Researcher: The target is an acylphosphatase from Verrucomicrobiota, with this sequence: MKKRIFFLKCLYEGDVQGVGFRYKAFQFAQTFPVKGFIKNMPDGRVQLEVEGESTDVLAFKKALDQAMTSHIQHTTVENTWRTASFASFDIAH

The starting binder is a nanobody, numbered sequentially like the target: EVQLVESGGGLVQAGESLRLSCAASGSVNTMSFIGWYRQPPGKQREGVAAIIVFGLKVYAESVKGRFAISKANAKNTVYLQMNSLRPEDTAVYYCKVFVGRREYWGQGTQVTVSS

This is the structural model for those sequences.
Amino acid sequence: MKKRIFFLKCLYEGDVQGVGFRYKAFQFAQTFPVKGFIKNMPDGRVQLEVEGESTDVLAFKKALDQAMTSHIQHTTVENTWRTASFASFDIAH
Amino acid sequence: EVQLVESGGGLVQAGESLRLSCAASGSVNTMSFIGWYRQPPGKQREGVAAIIVFGLKVYAESVKGRFAISKANAKNTVYLQMNSLRPEDTAVYYCKVFVGRREYWGQGTQVTVSS
């Protein structure tokens, strides 16, 4: 029996690169039971991929969004349920 | 090491209320992620509510408007106020904290809601 967990992918738009976004996400991820990555995209967006129990993932996203609210203009969000695939939360490059 | 003790479960009628408590002791700091989870009979454990940084709260859609999570920092205790209980809320309720990149779970408390 495969255990399915909640997976969330976000693409953040706005003044999101060069403002500590990835570092803030990494810091929060150390205090939430979530795994995944955050990275800068070549087009100026920030990509977040995060998995875990659904309320844990949504709590993490809410905390990050609140901390970075003045920098975010728009967020594209996709979610699904899948088998876990991350071992940790990392800043990707 | 963190120790968690849930209390406040029991048998109630549909429409009634219960208040669960989760008392934390040991190496807990007040900035820890703290959440409530439940395991209904024959089902996977699911998230119910969490309280996090900035005083932000998250709820499962099925309990929004009926359940309220709160925290008493001076007592290292988290509460789950469960109002307008339904038979589908019947489950073992667990609290969890995440500290030092480790999850800590309580023993669970049974909530049974009869129609």

Modeller: None of these binders has been made or tested; all structures and binding effects are predictions.

Researcher: The first mutant has F to I at positions 54 and 98. F54 in CDR2 touches target F28 and Q66, and F98 in CDR3 touches target T31, F32 and P33. What happens to predicted binding?

Modeller: It likely goes down, and no reliable bound structure emerges. Isoleucine may cover these surfaces less well than a flat ring, though either change could be responsible.

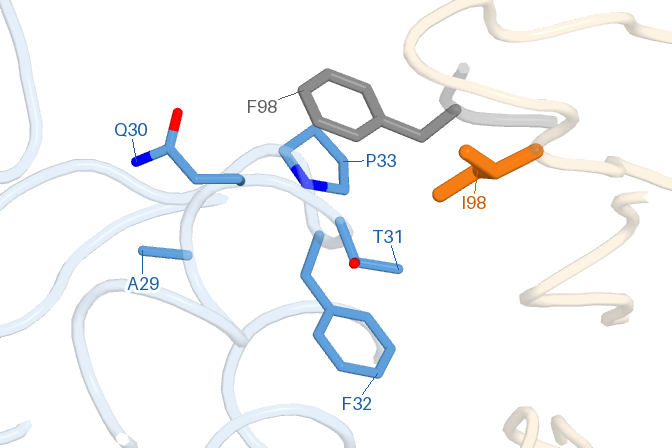
F to I at position 98 near target T31, F32 and P33, with the old side chain gray, the new one orange and the target blue. Throughout, dashed lines are the polar contacts of just the one model drawn; the description keeps to bonds found in a majority of the models.

Researcher: Next come K to N at position 57 and E to K at position 103. The backbone of K57 hydrogen-bonds to target K62, while E103 touches target P33, near the like-charged D56. Is predicted binding worse than the baseline's?

Modeller: Yes, far worse, with no dependable placement. Reversing the charge near target D56 looks attractive, but any benefit fails to show in this pair.

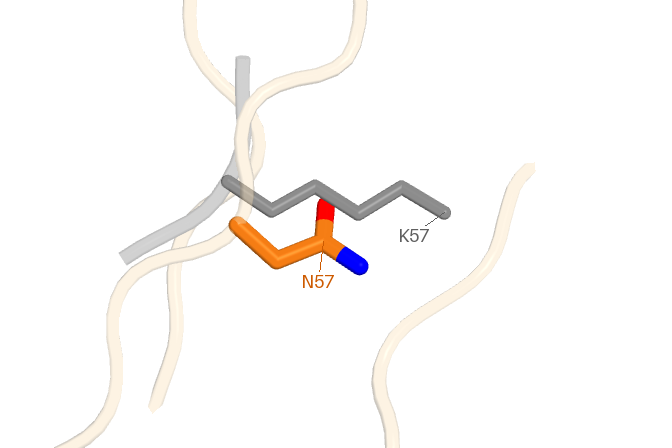
K to N at position 57, with no target residue close enough to draw.

Researcher: Take L to I at position 56, where leucine meets target K62 and Q66. Is that predicted to enhance affinity, reduce it or be neutral?

Modeller: Neutral, so the baseline stays. Isoleucine keeps those contacts and adds target A63, apparently filling much the same role.

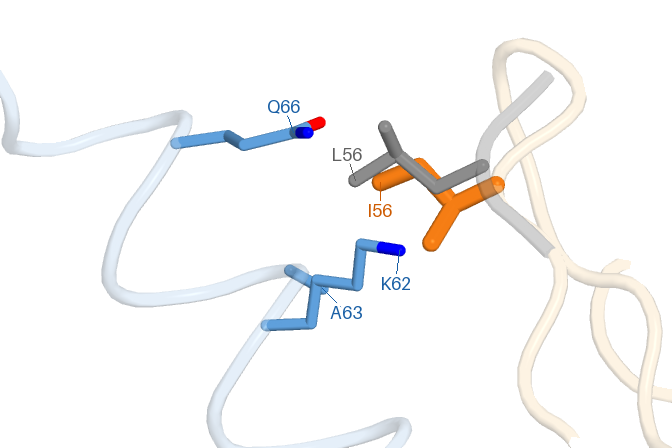
L to I at position 56 beside target K62, A63 and Q66.

Researcher: Try F to Y at position 54 and V to I at position 58. F54 touches target F28 and Q66, and V58 touches target L58 and A59. Is this expected to bind more tightly than the baseline?

Modeller: No, predicted binding is weaker, and the binder's placement is uncertain. Each change adds just a hydroxyl or methyl group, so at least one site may have little spare room.

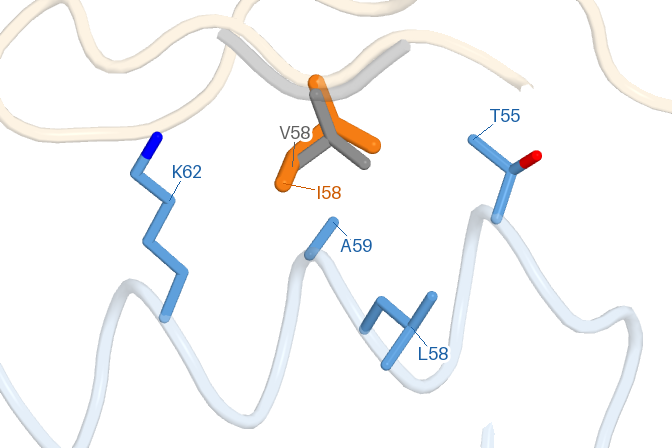
V to I at position 58 near target T55, L58, A59 and K62.

Researcher: What happens with K to G at position 96 and E to L at position 103? K96 forms a salt bridge with target D56, and E103 rests against target P33.

Modeller: Predicted binding falls sharply, leaving no trustworthy complex. Glycine cannot make the salt bridge, a plausible cause, but the leucine may contribute too.

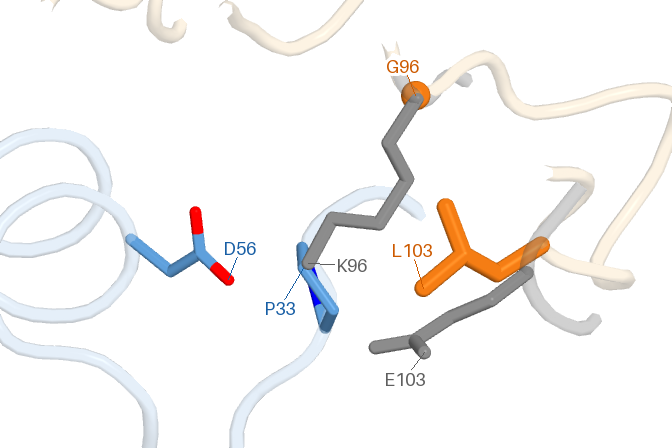
Both changes, at positions 96 and 103, laid onto the earlier pose near target P33 and D56.

Researcher: Consider F to G at position 33 in CDR1, whose ring contacts target F32, P33 and D56. Is it predicted to bind worse?

Modeller: Yes, much worse, with no convincing bound arrangement. Removing the side chain probably leaves a gap over that largely nonpolar patch and may loosen the loop.

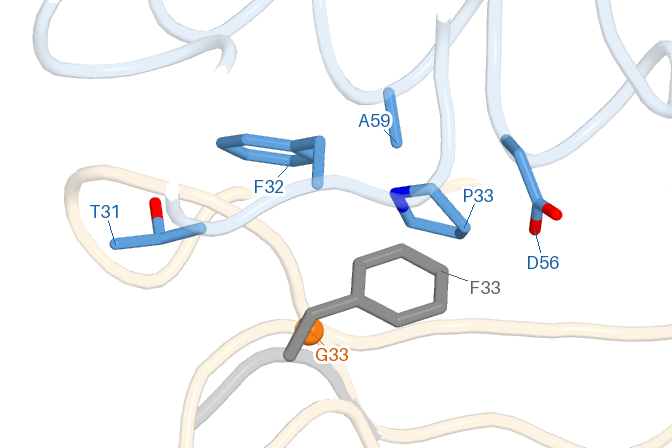
F to G at position 33, laid onto the earlier pose near target F32, P33 and D56.

Researcher: How would you classify K to I at position 96 with F to L at position 98? These replace the bridge to target D56 and the ring against target T31, F32 and P33.

Modeller: Strongly affinity-reducing in the prediction, and the complex is unresolved. A hydrocarbon chain cannot balance the aspartate's charge, and leucine offers less surface than phenylalanine. Either could matter.

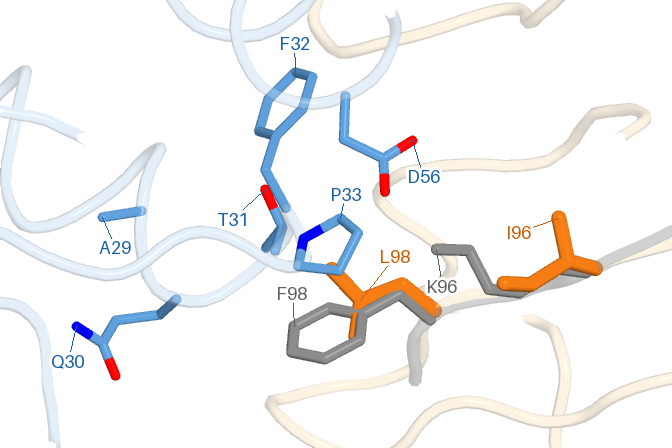
Isoleucine at position 96 and leucine at 98, laid onto the earlier pose near target T31, F32, P33 and D56.

Researcher: Now S to Q at position 32 and F to L at position 33. S32 has no steady contact, while F33 meets target F32, P33 and D56. Does this bind more tightly?

Modeller: Yes, it is predicted to bind far more tightly and becomes the baseline. Q32 reaches target T31, and L33 keeps target F32 and D56, although binder I52 loses target A59 and A63. Longer reach at 32 and a trimmer hydrophobic group at 33 may seat the loop better, but the credit is shared.

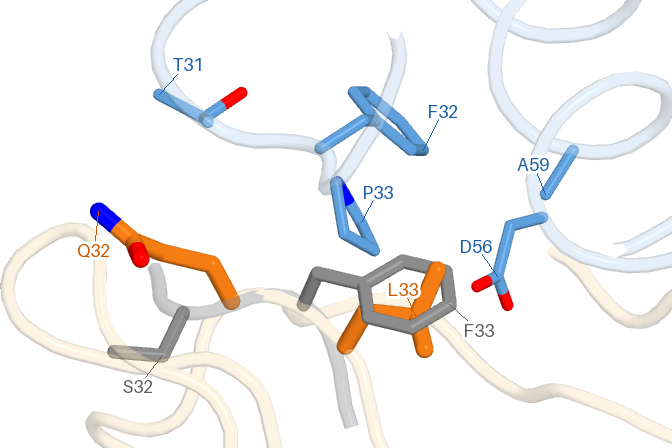
S to Q at position 32 and F to L at position 33 beside target T31, F32, P33 and D56.

Researcher: What happens with V to I at position 58 alone? Valine now touches target T55, L58 and A59.

Modeller: Binding likely goes down. Isoleucine adds contact with target K62, but binder K57 loses its backbone hydrogen bond to that residue, and binder L56 loses target Q66. The extra methyl seems to displace its neighbours.

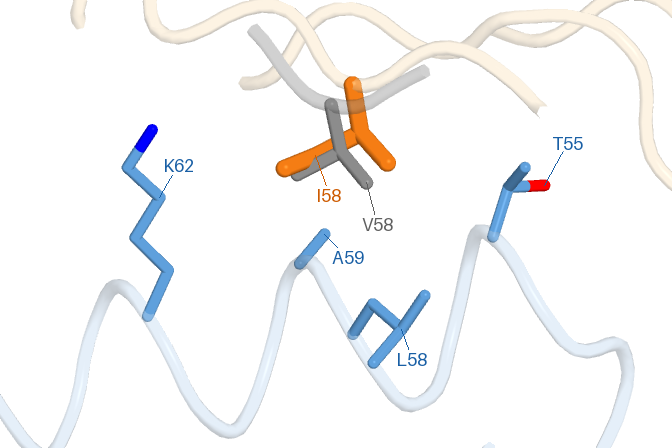
V to I at position 58 against target T55, L58, A59 and K62.

Researcher: Is K to R at position 96 with F to G at position 98 worse than the baseline? K96 pairs with target D56, and F98 covers target T31, F32 and P33.

Modeller: Yes, predicted binding is worse, and the binder shifts. R96 touches target P33 instead of forming the bridge, and G98 only grazes target T31. Binder Q32 gains a hydrogen bond to target T31, but binder Q44 loses one to the target R4 backbone. Keeping a positive charge does not guarantee the bridge, at least without the neighbouring ring.

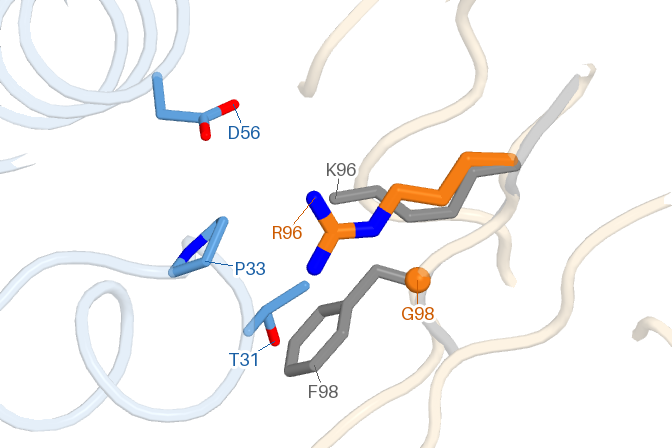
Arginine at position 96 and glycine at 98 near target T31, P33 and D56, with the old binder laid onto the new pose.

Researcher: Classify I to H at position 52 in CDR2, where isoleucine touches target F32.

Modeller: Affinity-enhancing by prediction, and it becomes the baseline. Histidine lies against target T31 and F32 and hydrogen-bonds to both the side chain and backbone of T31. A ring with polar nitrogens seems to suit a spot where polar groups adjoin an aromatic surface. Binder L33 also trades target D56 for P33, and the binder G47 backbone bonds to target S54.

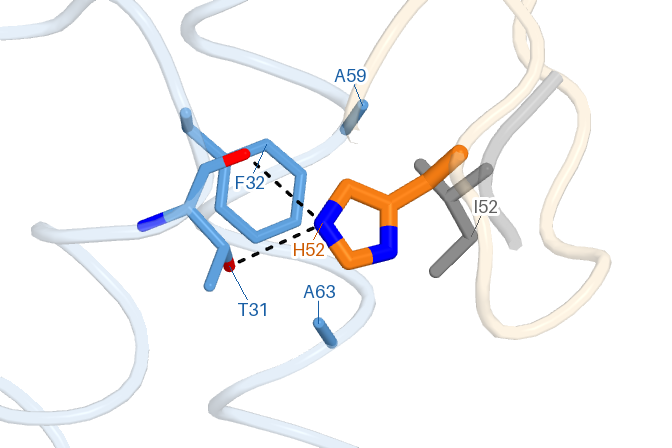
I to H at position 52 near target T31, F32, A59 and A63.

Researcher: Take K to G at position 96 and F to R at position 98, replacing the partner of target D56 and the ring over target T31, F32 and P33. Is binding tighter?

Modeller: No, it is predicted to be far weaker, with no settled position on the target. A positive charge at 98 apparently cannot make up for losing both lysine and ring.

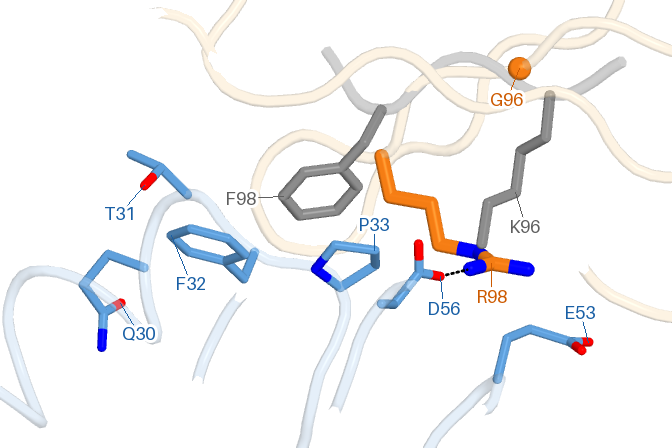
Glycine at position 96 and arginine at 98 near target T31, F32, P33 and D56.

Researcher: What happens with V to L at position 28 and L to I at position 56? V28 in CDR1 has no steady contact, and L56 now touches target K62 and A63.

Modeller: Binding likely goes up, and both changes enter the baseline. I56 adds target A59, while L28 still makes no steady contact. The same change at 56 is neutral in the starting design, so the gain could reflect its altered surroundings, an indirect effect of L28, or both.

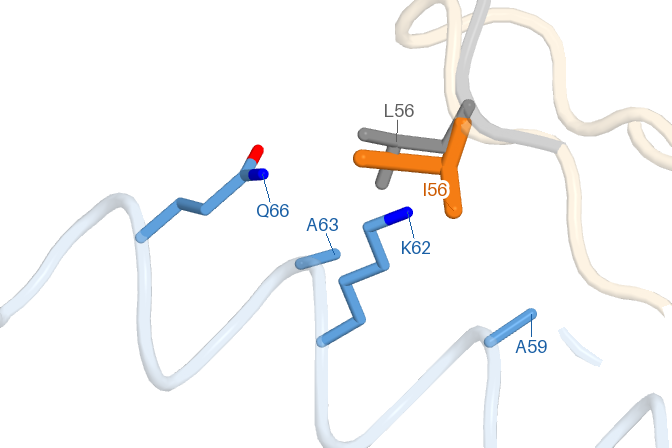
L to I at position 56 near target A59, K62, A63 and Q66.

Researcher: Is E to W at position 103 worse? The glutamate still touches target P33, close to target D56.

Modeller: Yes, far worse in the prediction, which yields no credible complex. Mutants with lysine or leucine here also fare badly, though alongside other changes. The contacts don't explain why; perhaps glutamate helps organize CDR3.

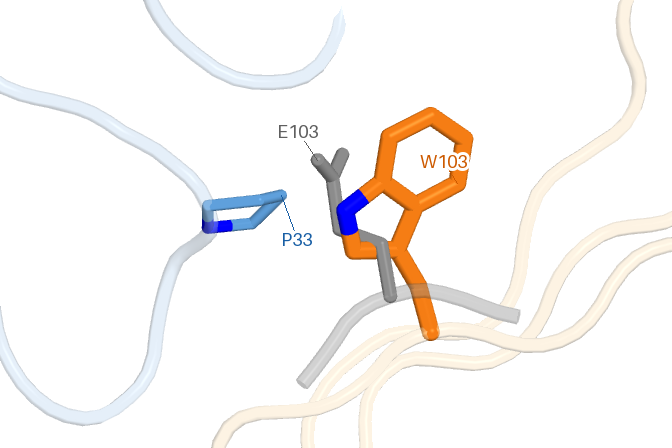
E to W at position 103 beside target P33.

Researcher: Classify I to W at position 56 with R to H at position 101. I56 meets target A59, K62 and A63, while R101 just brushes target Q30.

Modeller: It is predicted to reduce affinity greatly. W56 keeps target A63 and hydrogen-bonds to target Q66, but gives up A59 and K62. Binder H52 loses its packing against target T31, and H101 stays marginal. Tryptophan may be too bulky, though it isn't the only change.

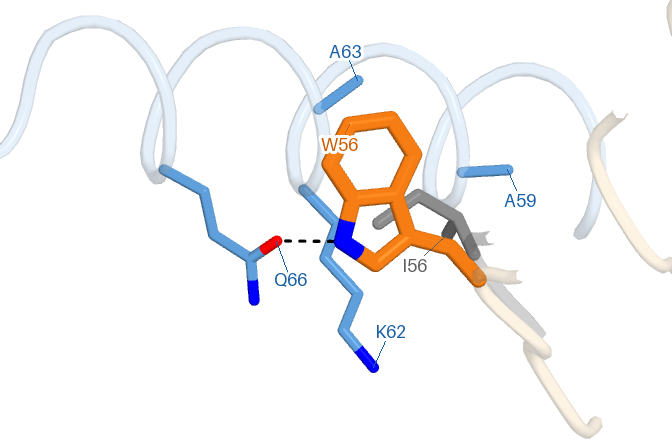
I to W at position 56 near target A59, K62, A63 and Q66.

Researcher: Now pair I to W at position 56 with A to L at position 50. I56 has those same contacts, and A50 lightly touches target T55 and D56. Does this bind more tightly?

Modeller: No, predicted binding is much weaker. L50 meets target T55, and W56 lies against target F28, F32 and A63. Despite new hydrogen bonds elsewhere, binder R45 loses its salt bridge to target E53. Both mutants with W56 do poorly, which casts suspicion on its size without isolating it.

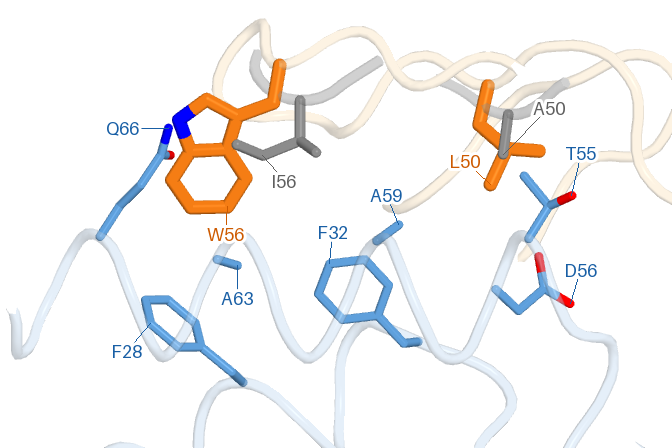
A to L at position 50 and I to W at position 56 near target F28, F32, T55 and A63.

Researcher: What happens with L to R at position 33? Leucine sits against target F32 and P33.

Modeller: Binding likely drops steeply. Arginine forms a salt bridge with target D56 but leaves target F32, and the binder moves. Binder H52 now bonds to that aspartate, while binder Y37 loses it and binder Q32 loses target T31. The new bridge probably disrupts more than it supplies.

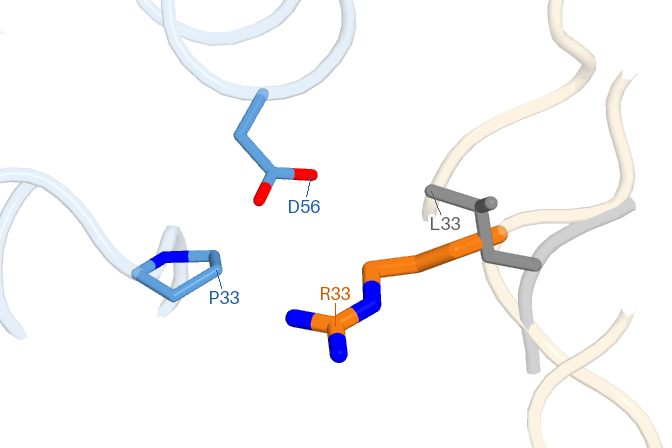
L to R at position 33 near target P33 and D56, with the old binder laid onto the new pose.

Researcher: Is L to Y at position 33 with V to L at position 58 worse? L33 touches target F32 and P33, and V58 touches target T55 and A59.

Modeller: Yes, predicted binding is worse. Y33 adds target A59 and a hydrogen bond to target D56, and binder L58 adds target L58. However, binder G47 loses its backbone bond to target S54, and binder I56 loses target A59. Either larger side chain may crowd the fit.

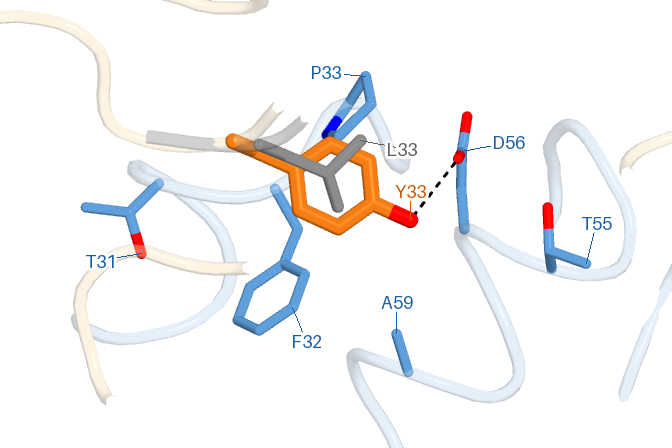
L to Y at position 33 near target F32, P33, D56 and A59.

Researcher: Which design comes out best?

Modeller: The one carrying L28, Q32, L33, H52 and I56. It is predicted to bind far better than the start, with a confidently modelled interface. Its sequence is: EVQLVESGGGLVQAGESLRLSCAASGSLNTMQLIGWYRQPPGKQREGVAAIHVFGIKVYAESVKGRFAISKANAKNTVYLQMNSLRPEDTAVYYCKVFVGRREYWGQGTQVTVSS

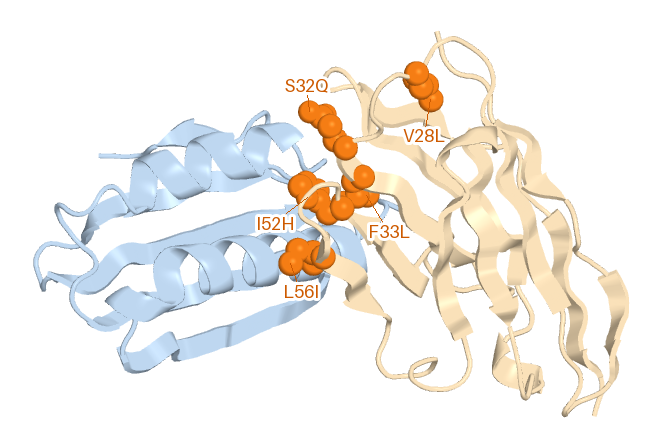
The final complex, with the target pale blue, the binder pale orange and the changed side chains as orange spheres.

Researcher: What does this target want from a binder?

Modeller: The predictions favor covering target T31, F32 and P33 with a medium hydrophobic residue at binder position 33, a ring at 98, glutamine at 32 and a hydrogen-bonding histidine at 52. Target D56 pairs with binder K96 and Y37, and target E53 with the framework's R45. Along the target's T55 to A63 stretch, they favor compact branched residues, I56 and V58, and the backbone bond from K57. Binder F54 covers target F28. The support for Q32, F54, K96 and F98 comes from paired changes.

They argue against glycine or arginine at 33, replacing E103 despite its charge, and extra bulk at 58 and probably 56. An added contact is of little use here when it displaces the ones around it.